# Substitutions in a nanobody against a Methanoregula tetratricopeptide repeat protein

The target is a tetratricopeptide repeat protein from Methanoregula, possibly a single domain of it.

Target sequence: MEWIYAKGIPIEAQYLYRKALDYSQRGRDDEALKYLRQSVIIAPGYAKAFFEMGNCCARLGRFDEAREKYERATHIDPRVPAHA

The site is mostly helical, mixing aromatic and small nonpolar side chains with charged and polar ones. The binder is a nanobody, and both chains are numbered sequentially rather than by an antibody scheme.

Starting design: QVQLVESGGGSVQAGGSLRLSCAASGKTLSSFVIGWFRQAPGKEREGVAALTPRVGFAYYADSVKGRFTVSLDNAKNTVYLQMNSLKPEDTALYYCAASSGGLRLGLGPELYDYWGQGTQVTVSA

Predicted complex (target, then binder):
């Protein structure tokens, strides 16, 4: 199965990312993480999805995990927060 | 309610260093996301650095990475921006900002609730 891409990221991964943001905005960070994990499986180079995983983890008090996700996001794309 | 006051700005020649301070009153900064921003004349305000003390992570804009370091002194409730190897393009009014909501790290100014008045940094060639 071939993915349809926008801005170098599969559309399916972007949809999952946006769905996760909706859950996160409603304070449901565990559910947001579920969709973000699926998003980065499809798109392992999706830096802002890893960054949002960091945000979700931080809000859940999982600070070591948050740091790991932030580090991974910035390793992939050092400018990721500037595009948020 | 928190109030932020920046200080430490000034004039320096290219290659020099300055350390900016952002003293907070009202609430402790350790539970906030803290950002440094700058605005040059005729340009939009841009994020320079962000820090989440609880997570222990700092993020920097590409233009300053390796030259600027952000840190927090909990005892003084003060955030610092150490600026080394300064360039003329670093000339700007520098702002400290803080966000109490949501623990969302980022360089977007819309993420921040509290802002200082700014401190001027001028770097001559």

Initially, the binder's CDR2 loop lies along target residues from F63 to P81, while CDR3 meets target F51, E52, N55, A58, R59 and Y70. All structures and binding effects here are computed, with nothing measured at the bench. Each candidate is compared with the working design, the best so far.

## 1. G102R and L103F

In CDR3, G102 hydrogen-bonds through its backbone to target R59, and L103 rests against target A58 and R59. Together, the substitutions are expected to help greatly, and both enter the working design.

R102 hydrogen-bonds to the side chain and backbone of target S24, forms a salt bridge with target D29, and lies against target R59 despite their like charges. F103 keeps leucine's partners and adds a backbone hydrogen bond to target R59. Arginine's reach plausibly contributes, but neither substitution is tested alone.

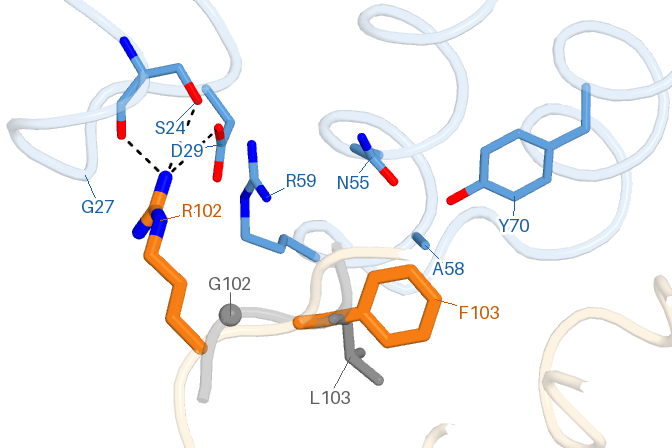
G102R and L103F, old side chains gray and new ones orange, with target residues including S24, D29, A58 and R59 in blue. The close-ups each come from a single predicted structure, whose polar contacts are dashed; the text goes by what most predictions agree on, which may be fewer bonds.

## 2. F57I and L105N

F57 in CDR2 contacts target Y70 and E71. L105 in CDR3 sits against target F51 and Y70, its backbone hydrogen-bonded to target N55. This pair is expected to hurt badly.

The candidate cannot be placed reliably on the target. Removing a ring and making a nonpolar side chain polar may weaken packing around target Y70.

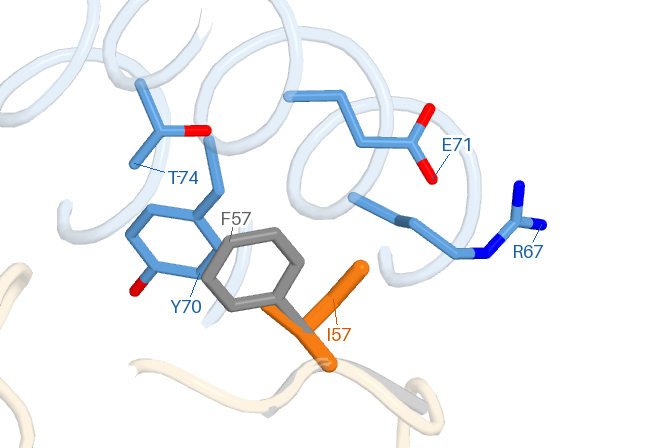
F57I laid onto the earlier design's pose, near target R67, Y70, E71 and T74.

## 3. R104K and L107Y

In the working design's CDR3, R104 lies near the like-charged target R59, and L107 grazes target P81. The substitutions are expected to hurt.

K104 only brushes target N55 and A84, while Y107 settles against target P81 and A82. These contacts do not explain the loss.

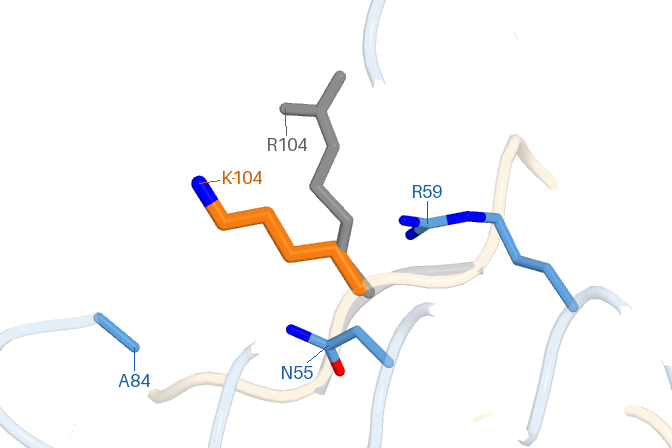
R104K beside target N55, R59 and A84.

## 4. V55L and F103A

V55 in CDR2 nestles against target A66, R67 and Y70, while F103 covers target A58 and R59. Replacing both is expected to hurt severely.

No dependable pose emerges. Leucine may crowd the space that valine fills, and alanine offers far less surface than phenylalanine, but their effects cannot be separated.

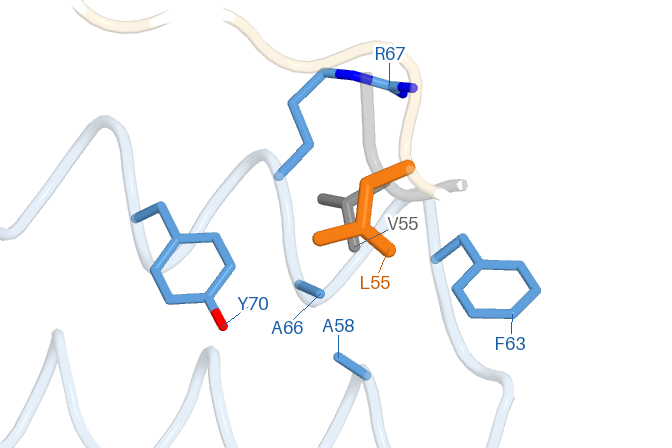
V55L among target F63, A66, R67 and Y70.

## 5. F57E and R102K

F57 lies against target Y70 and E71, and R102 reaches target S24, D29 and R59. The changes are expected to hurt binding considerably.

The binder's placement is uncertain. Glutamate could be repelled by target E71, and lysine retains arginine's charge without its broad hydrogen-bonding group.

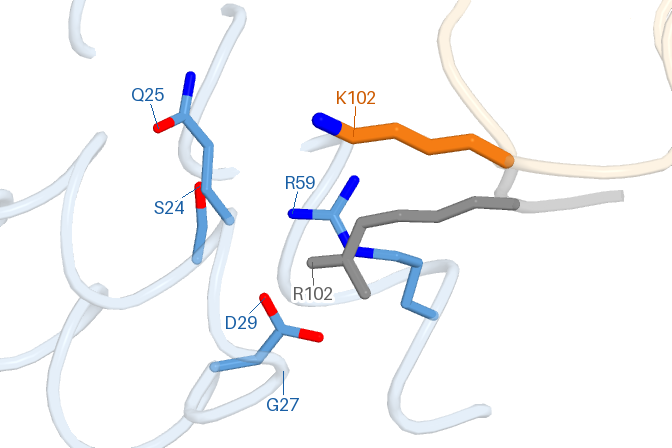
R102K near target S24, D29 and R59.

## 6. F57T and Y59H

Both positions are in CDR2. F57 meets target Y70 and E71, while Y59 contacts target T74 and P81 and hydrogen-bonds to the backbone of target P78. This combination is expected to hurt greatly.

T57 touches target R67 and Y70, and H59 meets target F51 and P81 without tyrosine's hydrogen bond. Binder R104 gains a salt bridge with target E52, apparently too little to offset the smaller side chains.

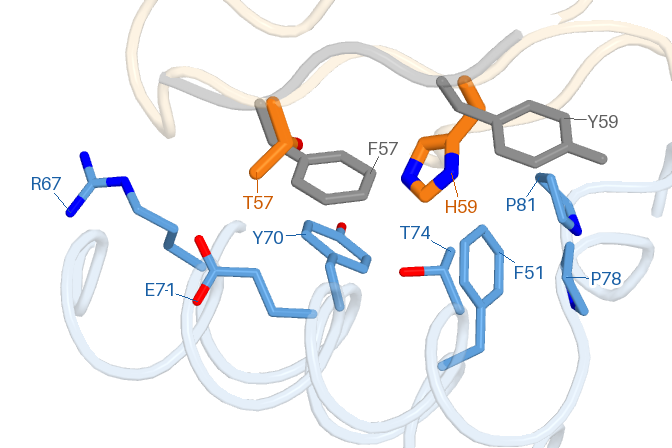
F57T and Y59H with target F51, R67, Y70, P78 and P81.

## 7. F57L and L105V

F57 and L105 share target Y70 as a partner, and also touch target E71 and F51, respectively. Shrinking both is expected to hurt substantially.

The model settles on no trustworthy arrangement. Both replacements remain nonpolar, which suggests that size or shape also matters at one or both positions.

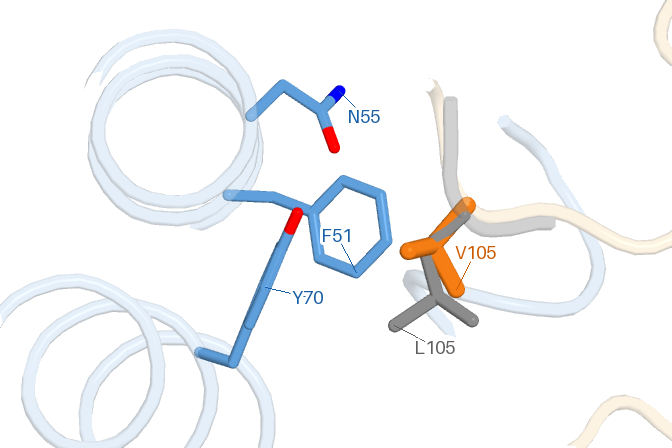
L105V beside target F51, N55 and Y70.

## 8. R102W and G106V

R102 makes polar contacts with target S24 and D29, while G106, also in CDR3, skims target A84. The pair is expected to hurt by a wide margin.

The pose is too uncertain to assign contacts. Tryptophan cannot reproduce arginine's polar interactions, and valine may restrict a loop shape that glycine allows.

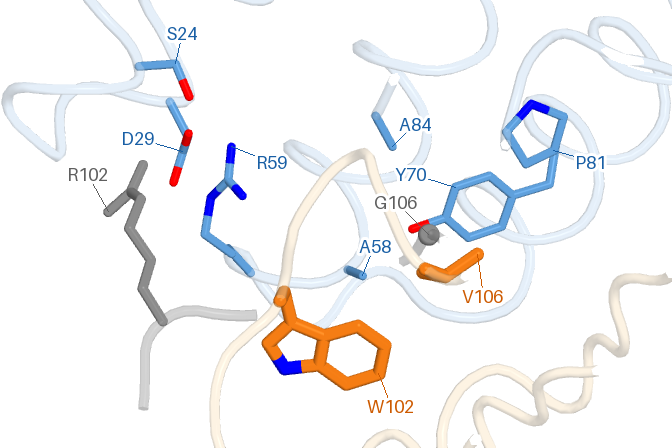
R102W and G106V laid onto the earlier design's pose, near target S24, D29, R59 and A84.

## 9. Y59W and R102S

Y59 engages target T74, P78 and P81, and R102 spans target S24, D29 and R59. These substitutions are expected to hurt heavily.

W59 retains the hydrogen bond to target P78 and rests on target P81 and A82, but S102 finds no lasting partner. Binder F57 gains contact with target T74, and binder R104 pairs with target E52. The loss of R102's contacts may outweigh these gains, though tryptophan could also be responsible.

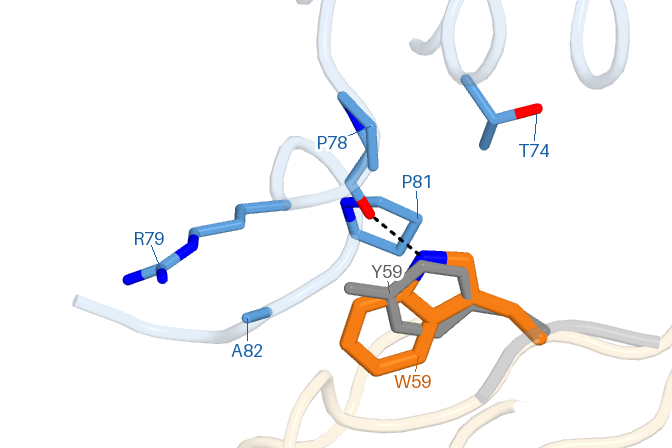
Y59W near target T74, P78, P81 and A82.

## 10. R104Y and G106M

R104 sits close to the positive charge of target R59, and G106 scarcely reaches target A84. Exchanging them is expected to hurt.

Y104 leans on target N55, and M106 on target F51 and A84. However, hydrogen bonds from binder R102, F103 and L105 to target S24, R59 and N55, respectively, disappear. The added packing seems to disturb the rest of CDR3.

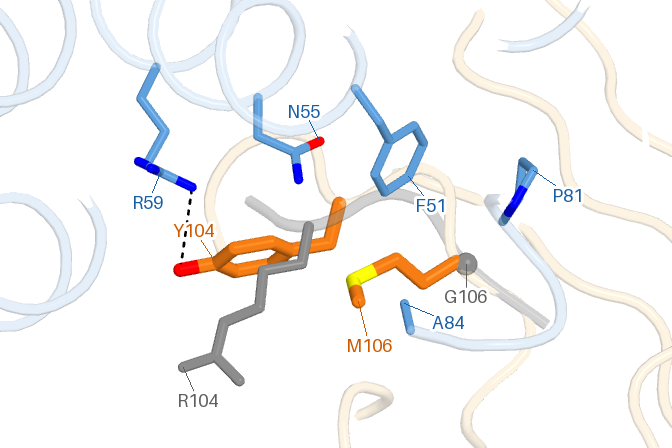
R104Y and G106M with target F51, N55, R59 and A84.

## 11. R102G and L105I

R102, which contacts target S24, D29 and R59, returns to glycine. L105, against target F51 and Y70, becomes its isomer. This is expected to hurt a great deal.

G102 has no persistent contact. I105 keeps both aromatic partners but lacks the backbone hydrogen bond to target N55. The result is consistent with a useful role for arginine, without isolating it.

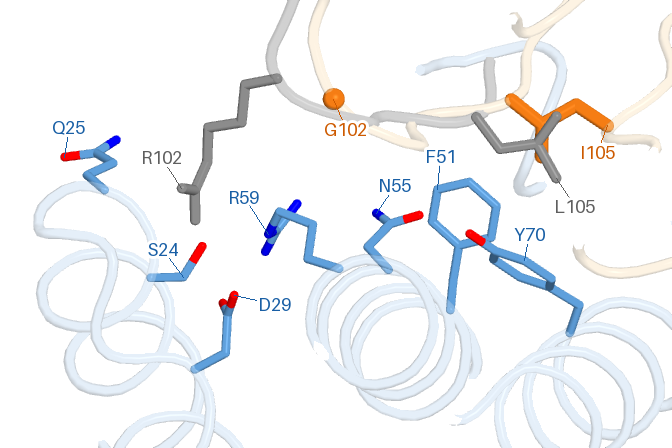
R102G and L105I with target S24, D29, F51, N55 and Y70.

## 12. F103V and L107A

F103 lies over target A58 and R59, with a backbone hydrogen bond to the latter, and L107 lightly touches target P81. Trimming both is expected to hurt sharply.

No reliable complex is predicted. Valine may cover the helix poorly, or L107 may support the loop in ways its slight target contact does not reveal.

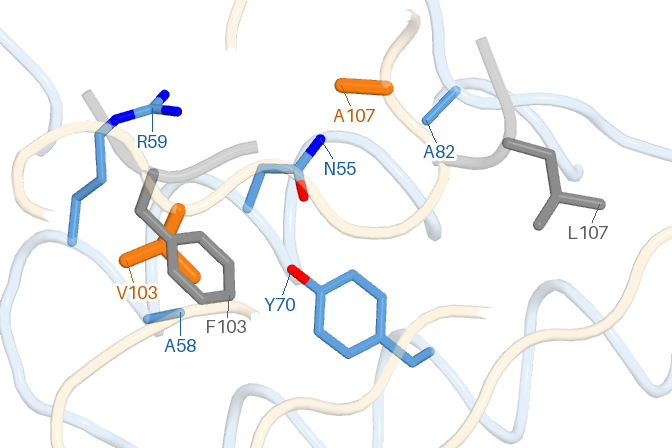
F103V and L107A near target A58, R59 and A82.

## 13. F103G and L105I

F103 contacts target A58 and R59, while L105 contacts target F51, Y70 and N55. The substitutions are expected to hurt.

G103 makes only glancing contact with target N55, R59 and Y70. I105 stays against the aromatic pair, again without the backbone hydrogen bond. Binder R102 loses a hydrogen bond to target S24 and its salt bridge to target D29, and binder Y59 leaves target T74, suggesting that the interface loosens beyond the substituted positions.

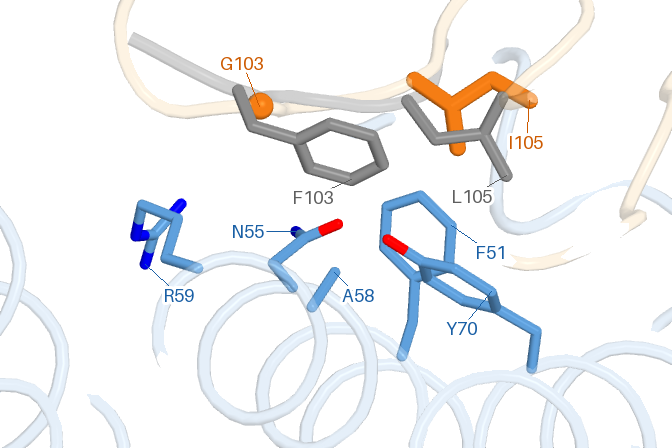
F103G and L105I with target F51, N55, A58, R59 and Y70.

## 14. Y59N and L107G

Y59 rests on target T74 and P81 and hydrogen-bonds to target P78, while L107 only just reaches target P81. Shortening both is expected to hurt markedly.

The binder shifts on the target. N59 retains only target P81, and G107 grazes target A84. Asparagine is probably too short to bridge the surface that tyrosine covers, and glycine may loosen CDR3.

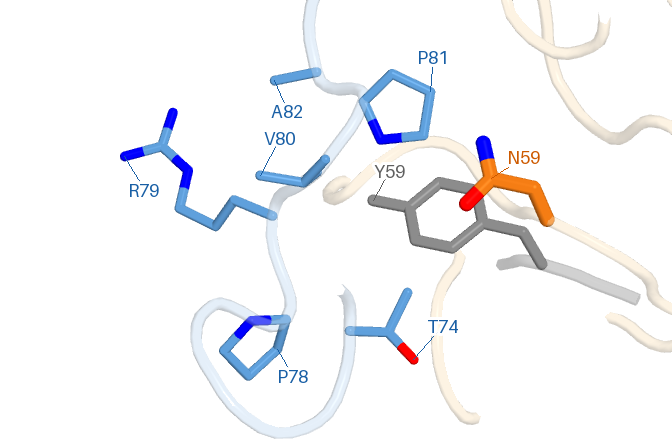
Y59N beside target T74, P78 and P81.

## 15. G56Y and R102L

G56 in CDR2 brushes target R67, and R102 bonds with target S24 and D29. The two changes are expected to hurt severely.

Where this candidate sits is unresolved. Leucine's side chain cannot make arginine's polar contacts, and tyrosine may be hard to accommodate in place of glycine.

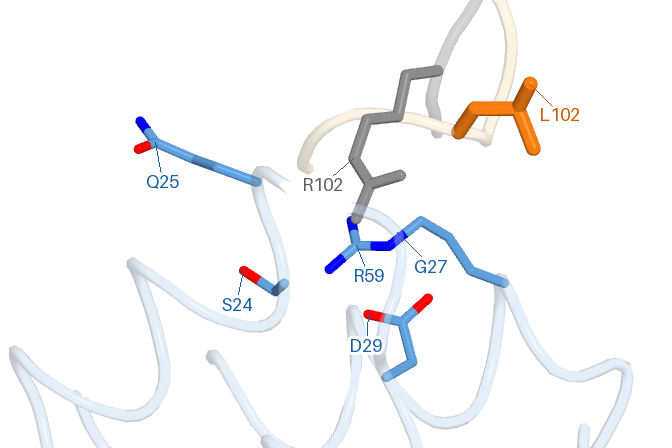
R102L near target S24, D29 and R59.

## 16. Y59G and L105I

Y59 meets target T74, P78 and P81, and L105 lies against target F51 and Y70. This pairing is expected to hurt greatly.

The prediction yields no firm pose. Earlier candidates with I105 keep a defined interface, so losing the tyrosine side chain is a plausible cause, perhaps compounded by isoleucine.

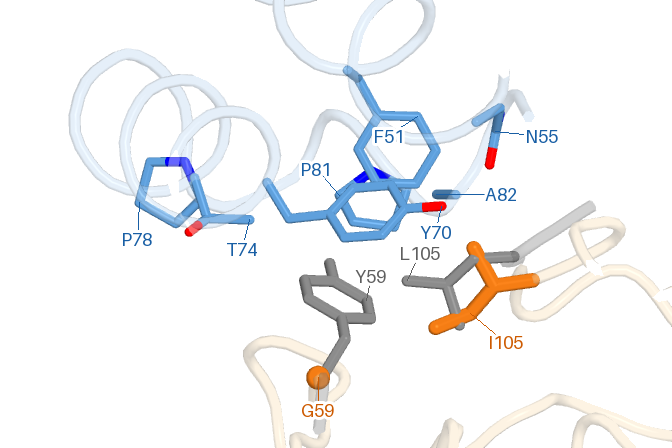
Y59G and L105I laid onto the earlier design's pose, near target F51, Y70, T74, P78 and P81.

## 17. Y59R and L105H

Y59 combines packing against target T74 and P81 with a hydrogen bond to target P78. L105 does likewise with target F51, Y70 and N55. Replacing them is expected to hurt badly.

The binder's new R59 touches target T74 and hydrogen-bonds to the backbones of target P78 and V80, but no longer covers target P81. H105 preserves leucine's contacts, and binder R104 gains a salt bridge with target E52. The contacts hardly explain so large a loss, though polar groups may be costly to bury here.

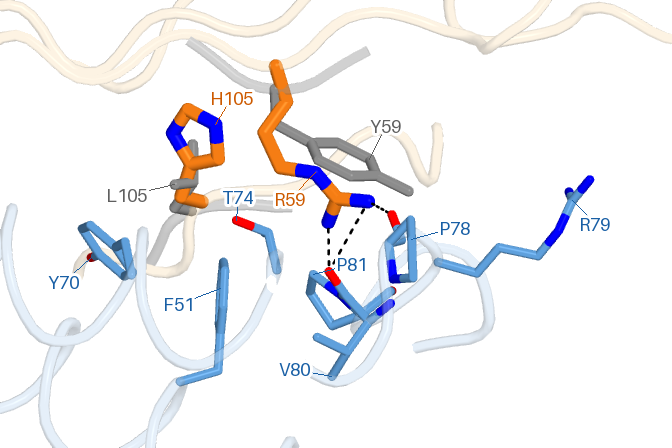
Y59R and L105H with target F51, Y70, T74, P78 and V80.

## 18. L105W and G106W

L105 occupies the patch formed by target F51 and Y70, while G106 has only marginal contact with target A84. Introducing both tryptophans is expected to hurt.

W105 moves to target H83 and A84, hydrogen-bonding to the former's backbone. W106 takes over the aromatic patch and bonds backbone to backbone with target P81. Binder F57 and F103 gain contacts with target T74 and N55, respectively, but binder Y59 loses target T74 and binder R102 loses target S24. The combined bulk appears to rearrange the loop at a net cost.

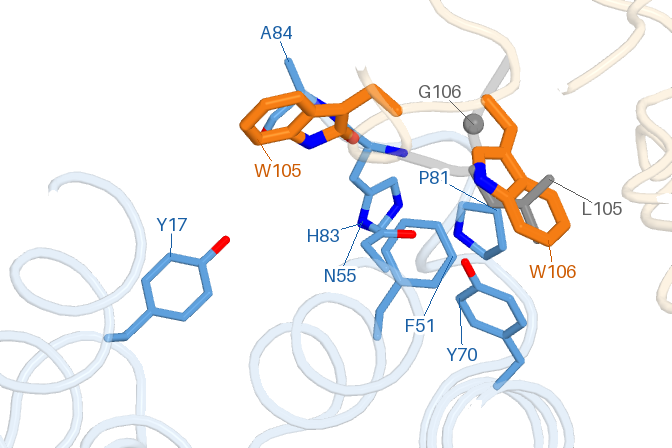
L105W and G106W, with the old binder laid onto the new pose, near target F51, Y70, P81, H83 and A84.

## 19. R54K and L105F

R54 in CDR2 leans on target F63. L105 contacts target F51 and Y70, with its backbone bonded to target N55. The substitutions are expected to help, and both join the working design.

K54 and F105 preserve those contacts, although binder R102 loses its salt bridge with target D29. Phenylalanine may fit the aromatic patch more fully than leucine without histidine's polarity, but lysine's share of the gain is unknown.

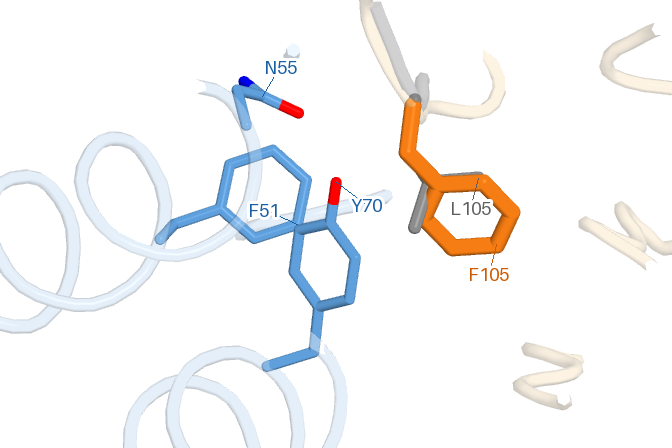
L105F beside target F51, N55 and Y70.

## The final design and what the target favors

Candidate 19 is the best overall. It carries R54K, G102R, L103F and L105F, which together are expected to help greatly relative to the start, and its interface is predicted with confidence.

Final design: QVQLVESGGGSVQAGGSLRLSCAASGKTLSSFVIGWFRQAPGKEREGVAALTPKVGFAYYADSVKGRFTVSLDNAKNTVYLQMNSLKPEDTALYYCAASSGRFRFGLGPELYDYWGQGTQVTVSA

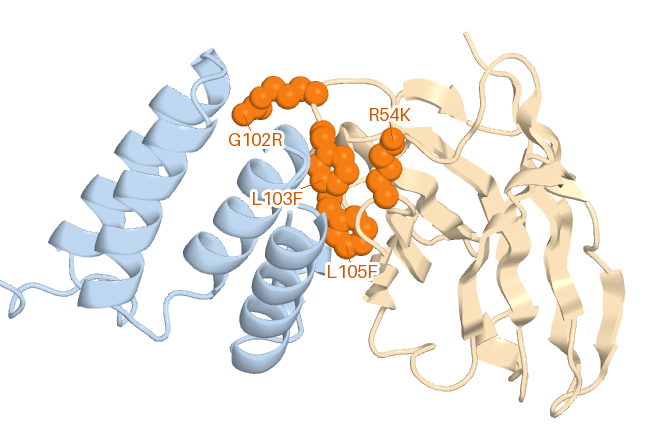
The whole final complex, with the target pale blue, the binder pale orange and side chains that differ from the start as orange spheres.

The predictions favor nonpolar packing around target Y70, supplied by a compact valine at binder position 55 and phenylalanines at 57 and 105, the last also meeting target F51. Tyrosine at binder position 59 covers target T74, P81 and A82 while hydrogen-bonding to the backbone of target P78. At binder position 54, the long side chain of either lysine or arginine reaches target F63.

In CDR3, the predictions favor arginine at 102 for hydrogen bonds to target S24, alongside phenylalanine at 103 over target A58 and R59. The salt bridge to target D29 appears dispensable. Backbone hydrogen bonds from binder V55, F103, F105 and L107 to target R67, R59, N55 and P81, respectively, complete the interface.

Because every substitution comes paired, preferences at single positions remain inferences. The predictions disfavor shrinking binder positions 57, 59 or 103, replacing R102, and placing polar or beta-branched residues at 105. They also disfavor filling the binder's glycines at 56 and 106 with bulk, or gaining new contacts at the expense of CDR3's existing hydrogen bonds.